Target, a Gfo/Idh/MocA family protein from Weissella cibaria (possibly a single domain): MSLNWGIIGTGTIANEMAASLLAHQQPAMAVTARDQAKLTAFAEQYQIPKTYETVADLFADETIDAVYIATPHNTHFDFIKQALAHHKHVLAEKAITVSNEEYTIVRKLAQDAGLVLLEAMTPVHMPLFKRLRELINQGSLGQIKVINTTFGSHKPYDPKNRFLNLI

Starting nanobody (VHH): QVQLQESGGGLVQPGGSLRLSCAASGSISSIKSMGWYRQAPGKQREQVATIFSRGRTRYADSVKGRFTISRDNAKNTVYLQMNSLKPEDTAVYYCNALILDENNDVYVSWGQGTQVTVSS

Co-folded model of the target and the binder:
């Protein structure tokens, strides 16, 4: 199953995400960011067919299945809620929210909406895209998972407090 | 601000059919999607089907081809037509609505559920 991605942000991490998608011949469908001049160049570089002036316009595009949020942390809560309200699966950069209260809200929203919400620890690796696709194909309900994909890590990741029911 | 009332559950033999209804009232213009979920005893609640405000639908793989979600906008009611029912479909079925209000607050409203039992 192929997903149409929307990218929110054009910084360093967003460049890595867009490059990875293009390298796997699945370029993002849309991108938006505040800096319109950077936005046009970003879209051309990564063969992204659509640019949007606002995040709201990107969320309204029904052809987009999932969004990657790579903006400052204080924007995540609002952008995650809006994405979920427009039926988008969400992959958000760490930290997914700035508070535990916000985390609880978006986790429950994703679960109740039947959508996948993932927090990216290392978003440049294809395992994150594969893991999101797997969760969607399994019909997993709005579960937040923390995925550690750092190569060469000597410490095991302990996600006890971040694991959610997978099914 | 949005209230949901399910109906149409019951006892049915394997291979049979039921149609569930979910009537919405209140601030219905704020609804972005409506859907059906189910929970069998001892299991997690799972998505069954969703219908979005513009009519797009989404189904769990376990019910594709057997269940159909639809909407009657004049009655503000969403239906789940369940055909070729199996014992594995036995559960409490819940309707929900995903709401985005005028203040950009996002929340979900749930119905109280209706029992579906598939048994010979």
């Amino acid at each position: 199953m192929s997903l149409n991605w929307g990218i929110i942000g054009t910084g360093t991490i967003a460049n890595e995400m867009a490059a990875s998608l293009l390298a796997h011949q699945q370029p993002a469908m849309a991108v938006t960011a505040r800096d319109q001049a950077k936005l046009t160049a970003f879209a051309e570089q990564y063969q992204i067919p659509k640019t949007y002036e606002t995040v709201a316009d990107l969320f309204a595009d029904e052809t987009i299945d999932a969004v990657y949020i790579a903006t400052p942390h204080n924007t995540h809560f609002d952008f995650i809620k809006q994405a979920l309200a427009h039926h988008k699966h969400v992959l958000a950069e760490k930290a997914i929210t700035v508070s535990n209260e916000e985390y609880t809200i978006v986790r429950k929203l994703a679960q109740d909406a039947g959508l996948v919400l993932l927090e990216a620890m290392t978003p440049v690796h294809m395992p994150l895209f594969k893991r999101l696709r797997e969760l969607i194909n399994q019909g997993s309900l709005g579960q937040i998972k923390v995925i550690n994909t750092t190569f060469g890590s000597h410490k095991p990741y302990d996600p006890k407090n971040r694991f959610l029911n997978l099914i | 601000q949005v209230q949901l009332q399910e109906s149409g559950g019951g006892l049915v033999q394997p291979g049979g059919s039921l149609r569930l209804s979910c009537a919405a009232s209140g601030s219905i213009s704020s609804i972005k999607s409506m859907g059906w979920y189910r929970q069998a005893p001892g299991k997690q609640r799972e998505q069954v089907a969703t219908i979005f405000s513009r009519g797009r639908t989404r189904y769990a793989d376990s019910v594709k081809g057997r269940f159909t979600i639809s909407r009657d906008n004049a009655k503000n009611t969403v239906y789940l037509q369940m055909n070729s029912l199996k014992p594995e479909d036995t559960a409490v079925y819940y309707c929900n609505a995903l709401i985005l209000d005028e203040n950009n607050d996002v929340y979900v409203s749930w119905g109280q559920g209706t029992q579906v039992t598939v048994s010979s």

The site centred on the target's helical residues K81, A85 and H86 and the loop residue H87, flanked by E62 and by a patch comprising L109, D112, A113 and G114. The nanobody's CDR1 and CDR2 met H87, CDR2 also reached E62, and CDR3 and the framework covered the patch, with CDR3 extending along the helix. Both chains are numbered sequentially, without an antibody numbering scheme. All structures and binding effects here were predicted by computation, and none was measured.

## Candidate 1: N104Y

N104, in CDR3 of the starting design, made a backbone hydrogen bond to target Q82. N104Y was predicted to weaken binding. The tyrosine only grazed target K81 and Q82, and the hydrogen bond disappeared. New packing between binder K32 and target A85 apparently did not compensate.

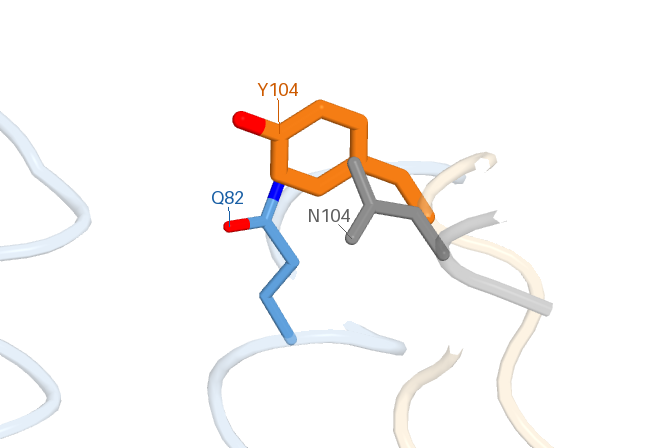
N104Y beside target Q82, with the old side chain gray, the new one orange and the target blue, as in all close-ups. Throughout, dashed lines are the polar contacts of just the one model drawn; a bond that most other predictions lack is treated as absent in the text.

## Candidate 2: V106E

V106E put a carboxylate in place of a CDR3 valine that packed against target K81, A85 and L109. Predicted affinity fell sharply, and no reliable binding geometry emerged. Although K81 offered an opposite charge, stripping water from glutamate beside A85 and L109 was probably too costly.

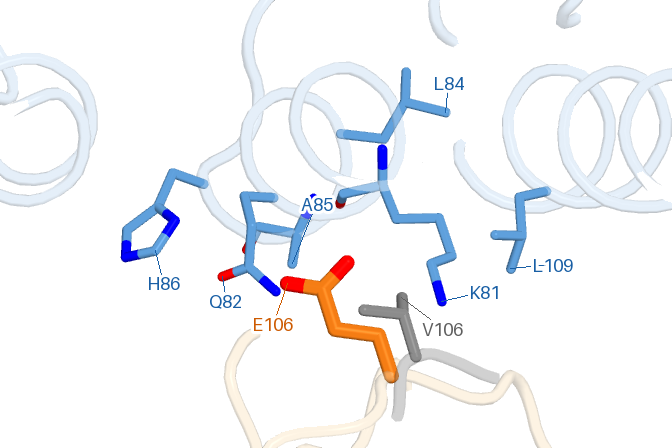
V106E overlaid on the working design's pose, near target K81, A85 and L109.

## Candidate 3: S33A/V106P

S33A/V106P changed that valine along with a CDR1 serine that packed against and hydrogen-bonded to target H87. The pair ranked worse. The nanobody shifted: A33 touched H87 without the hydrogen bond, and P106 kept target A85 and L109 but lost K81, which formed a salt bridge with binder D105. In this setting, the bridge seemingly did not repay the losses.

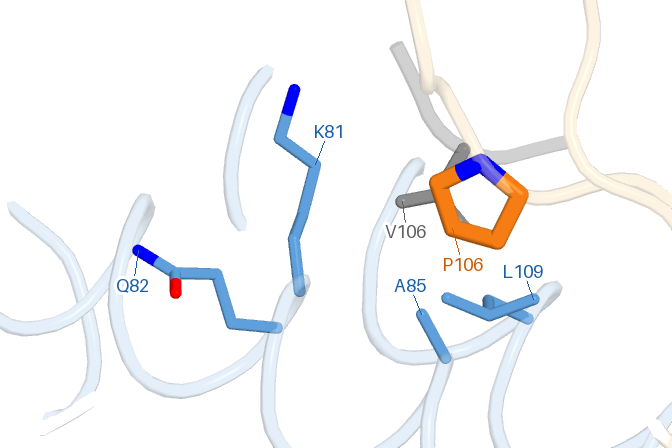
V106P with target K81, Q82, A85 and L109.

## Candidate 4: R54G

R54 in CDR2 packed against target E62 and formed a salt bridge with it. R54G left predicted binding essentially unchanged, and the working design was retained. Glycine scarcely reached E62, and binder R56 lay near the like-charged target K88. The bridge may have been worth little, as is common for ion pairs exposed to water.

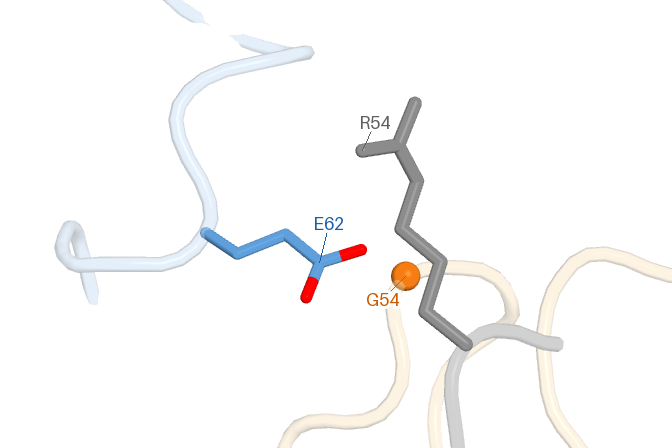
R54G beside target E62.

## Candidate 5: F52N/N96K

F52 in CDR2 rested on target H87, while N96 in CDR3 hydrogen-bonded to the backbone of target D112. F52N/N96K brought a large predicted loss, with no dependable model of the complex. Either losing the nonpolar cover over H87 or forcing a long lysine into a short backbone contact could have been responsible.

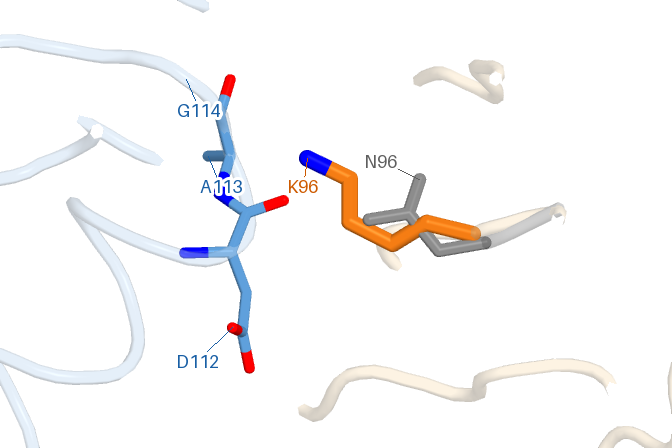
N96K overlaid on the working design's pose, near target D112, A113 and G114.

## Candidate 6: K32Y/L98W

K32Y/L98W introduced two aromatic residues. K32 in CDR1 had made a backbone hydrogen bond to target H87, and L98 in CDR3 had packed on target A85. The candidate ranked far worse, and its placement on the target was uncertain. Crowding against the helix was plausible, but neither ring could be blamed individually.

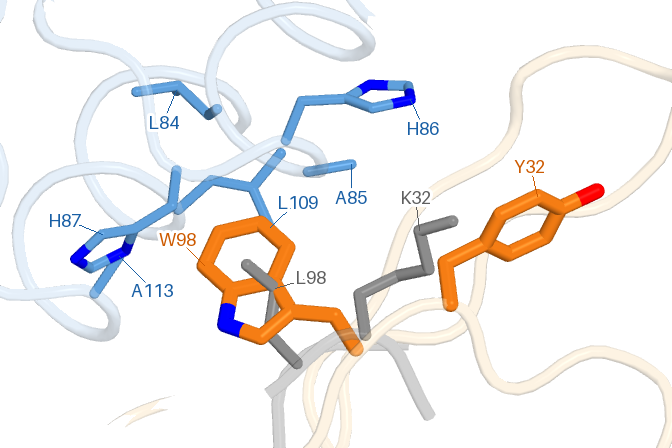
L98W and K32Y near target A85, H86 and H87.

## Candidate 7: F52L/R54G

F52L/R54G replaced the phenylalanine on target H87 and the arginine paired with target E62. The combination was predicted to strengthen binding and became the working design. L52 packed against both E62 and H87, G54 made a backbone hydrogen bond to E62, and binder T50 also reached H87. Because R54G alone had been neutral, leucine probably mattered, perhaps by letting CDR2 settle closer with help from glycine.

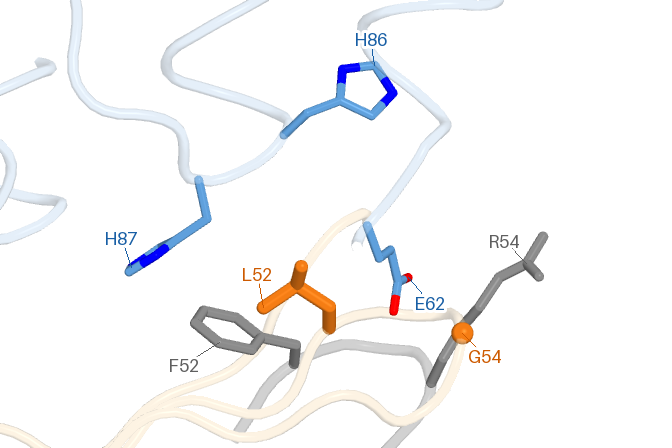
F52L and R54G with target E62, H86 and H87.

## Candidate 8: V108K

V108 in CDR3 packed against target D112. With V108K, predicted affinity dropped steeply, and no convincing complex was obtained. An acidic neighbour did not guarantee a useful salt bridge: the position may have been too confined for lysine, and the target's own K108 lay nearby.

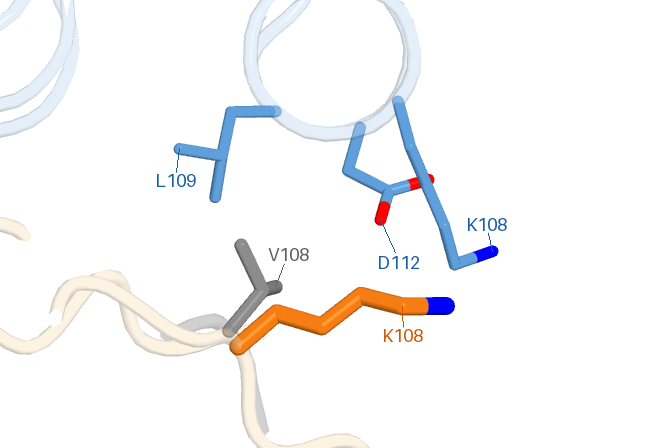
Binder mutation V108K near target K108, L109 and D112.

## Candidate 9: S33A/V106P

S33A/V106P was tested again, now alongside L52 and G54. Here S33 only brushed target A85 and H87, while V106 still packed on target K81, A85 and L109. The result was a predicted gain, and both mutations were carried forward. A33 packed on H87, P106 held A85 and L109, and binder D105 paired with K81. The reversal from candidate 3 may have arisen because serine no longer had a hydrogen bond to lose.

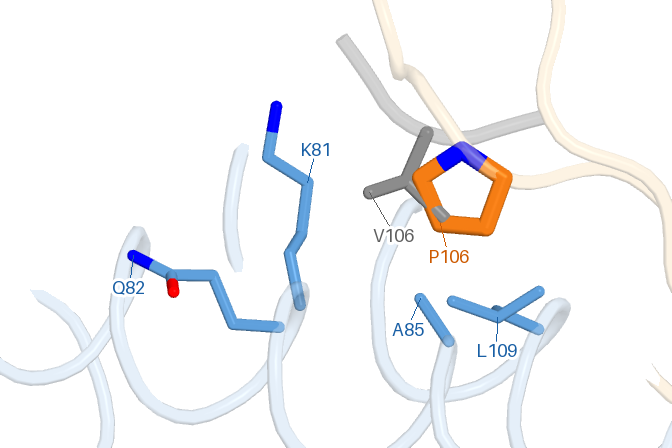
V106P beside target K81, Q82, A85 and L109.

## Candidate 10: V108F

V108, now touching target D112 and A113, was enlarged by V108F. The candidate ranked far worse. Phenylalanine added a contact with target L109, but binder A33 and L98 both lost their packing on target H87. As with lysine, the larger side chain may have disturbed the seating of the nanobody.

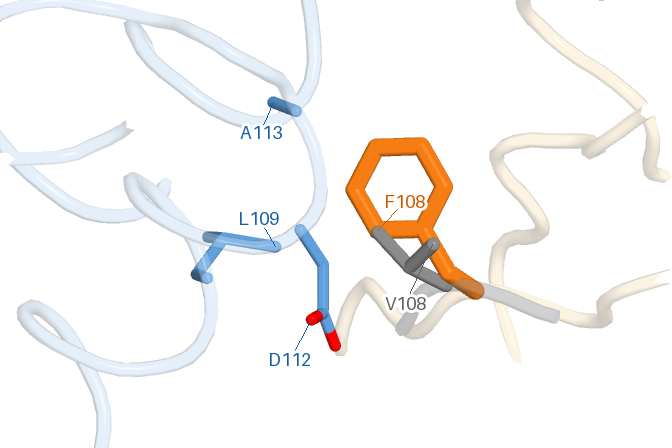
V108F with target L109, D112 and A113.

## Candidate 11: A33E/L52I

A33 and L52 both packed on target H87, and L52 also touched target E62. A33E/L52I was predicted to weaken binding. E33 hydrogen-bonded to H87, but I52 no longer reached E62, and binder S53 and G54 lost their hydrogen bonds to that residue. Isoleucine's branching near the backbone may have displaced CDR2, although the glutamate could also have contributed.

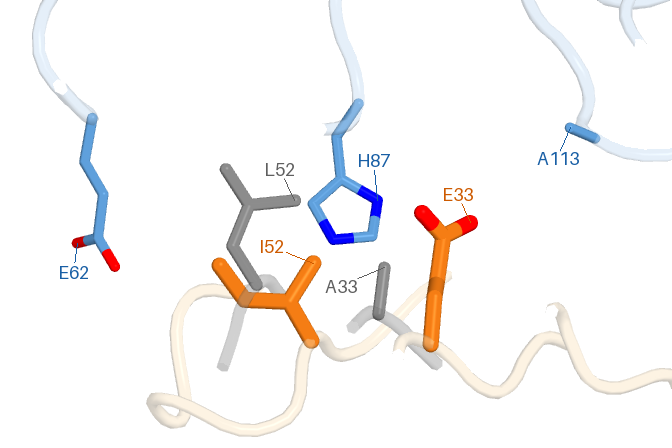
L52I and A33E near target E62, H87 and A113.

## Candidate 12: K32M

By this stage, K32 made only glancing contact with target A85 and H86. K32M raised predicted affinity and entered the working design. Methionine packed on H86, while binder R58 gained contact with target H87 and P106 with target K81. A flexible, uncharged chain probably lay against the histidine more readily than a lysine that needed to stay hydrated.

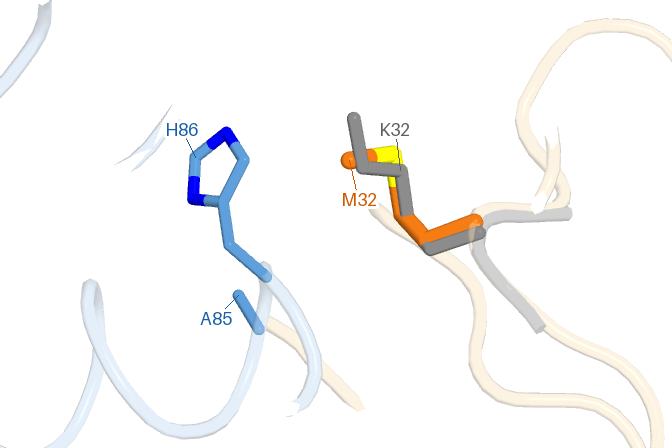
K32M beside target A85 and H86.

## Candidate 13: L100I/P106V

L100I/P106V altered a CDR3 leucine that just skimmed target A85 and a proline that packed on target K81, A85 and L109. The pair gave a predicted loss. I100 packed on A85 and V106 kept all three contacts, but the salt bridge from binder D105 to K81 vanished. Proline's constrained backbone may have been holding its neighbour in position, though the two mutations were not separated.

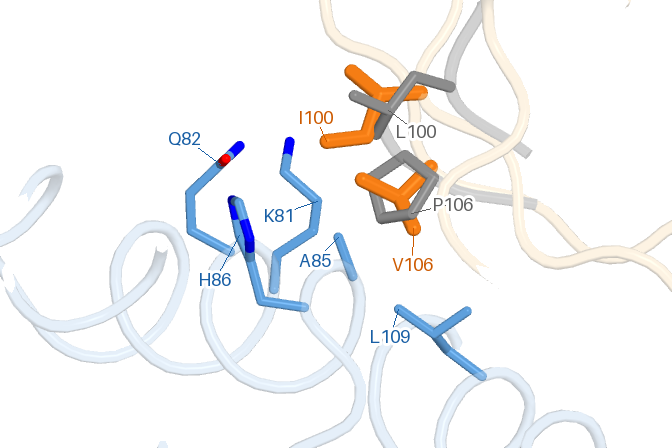
P106V and L100I near target K81, A85, H86 and L109.

## Candidate 14: L100Y

L100Y placed an aromatic ring at the position that had skimmed target A85. The candidate ranked about level with the working design and was not adopted. Tyrosine packed on target A85 and H86, but this added contact, probably at the rim of the interface, brought no evident benefit.

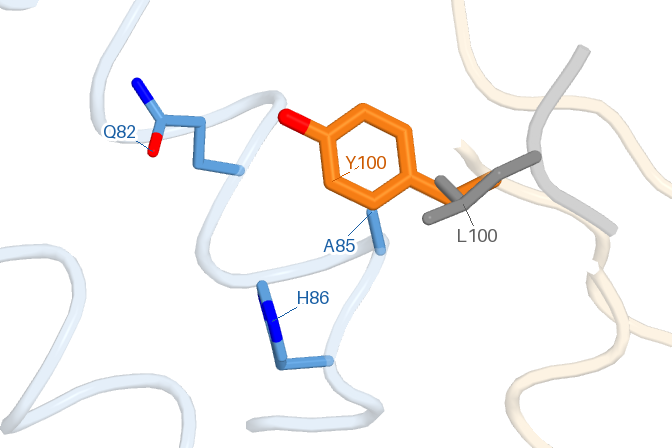
L100Y with target Q82, A85 and H86.

## Candidate 15: I99V/E102S

I99V/E102S changed two CDR3 residues that had no persistent contact with the target. Predicted affinity held steady, and the working design stayed as it was. Neither replacement engaged the target, which probably explained the tolerance.

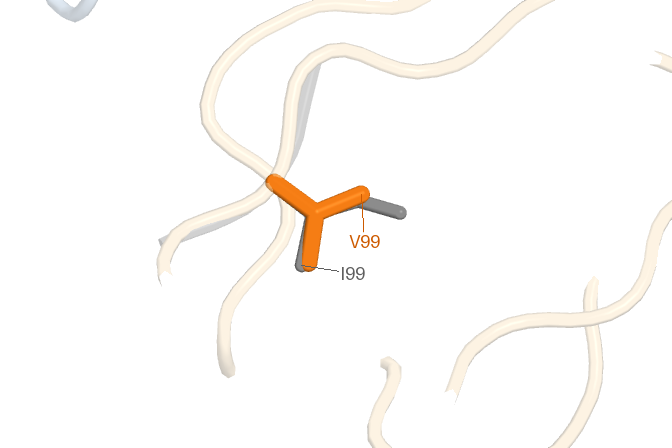
I99V, with no target residue close enough to be drawn.

## Candidate 16: P106L

P106L replaced the proline lying against target K81, A85 and L109. It was predicted to weaken binding greatly. Leucine reached target L84 but left K81, and both the D105 salt bridge and the packing of binder M32 on target H86 were lost. Nonpolar character alone was apparently insufficient, and the position seemed to require a compact residue.

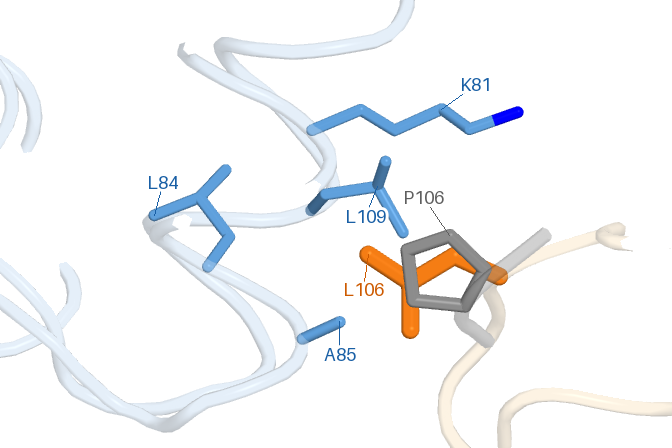
P106L with target K81, L84, A85 and L109.

## Candidate 17: M32K/L52F

M32 packed on target H86, and L52 spanned target E62 and H87. M32K/L52F restored both starting residues and produced a large predicted loss. K32 made a backbone hydrogen bond to H87 in place of the H86 packing, and F52 touched only H87. Binder R56 also lost a hydrogen bond to the backbone of target T63, and R58 its packing on H87. The result agreed with the earlier predicted gains at these positions without apportioning the loss.

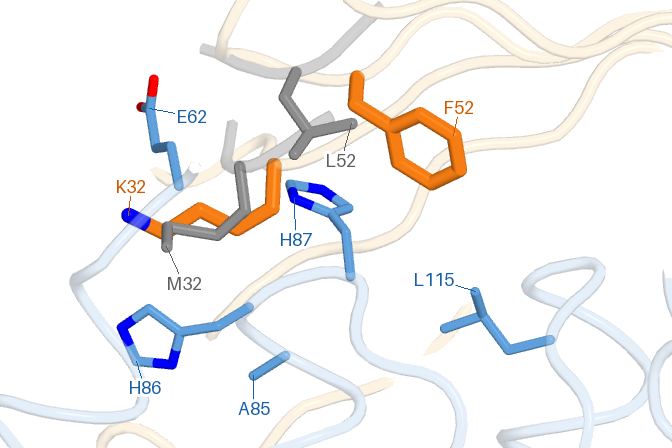
L52F and M32K near target E62, A85, H86 and H87.

## What the predictions favored

The best design was candidate 12, which carried K32M/S33A/F52L/R54G/V106P. It ranked far better than the start, with a confidently modelled interface.

Final sequence: QVQLQESGGGLVQPGGSLRLSCAASGSISSIMAMGWYRQAPGKQREQVATILSGGRTRYADSVKGRFTISRDNAKNTVYLQMNSLKPEDTAVYYCNALILDENNDPYVSWGQGTQVTVSS

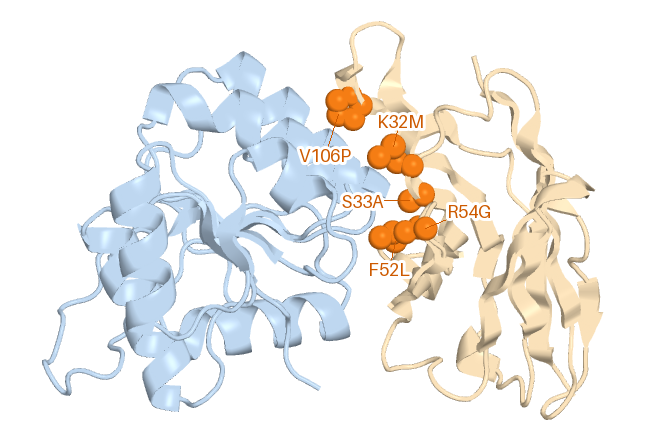
The final complex, with the target pale blue, the nanobody pale orange and the side chains that differ from the start as orange spheres.

Around target H86 and H87, the predictions favored moderately sized or small nonpolar binder residues: methionine at 32, alanine at 33 and leucine at 52, supported by T50, R58 and L98. On the adjoining loop, the backbone of binder G54 bonded to target E62, while R56 and R58 formed salt bridges with target D65.

Against target K81, A85 and L109, the preferred residue at binder position 106 was compact and nonpolar. Proline did best once CDR2 had changed, and it was accompanied by the salt bridge from binder D105 to K81. At target D112, the favored arrangement kept a small valine at binder position 108, with N96 and the framework residues Y37, R45 and W110 engaging D112 through G114.

The changes to avoid were charge or extra bulk at binder positions 106 and 108, tyrosine at 104 and, less certainly because they were tested only in pairs, large aromatics at 32 and 98 and the combinations F52N/N96K and A33E/L52I. Positions 99, 100 and 102 offered no predicted gain. Overall, the predictions rewarded side chains that fitted without displacing neighbouring contacts.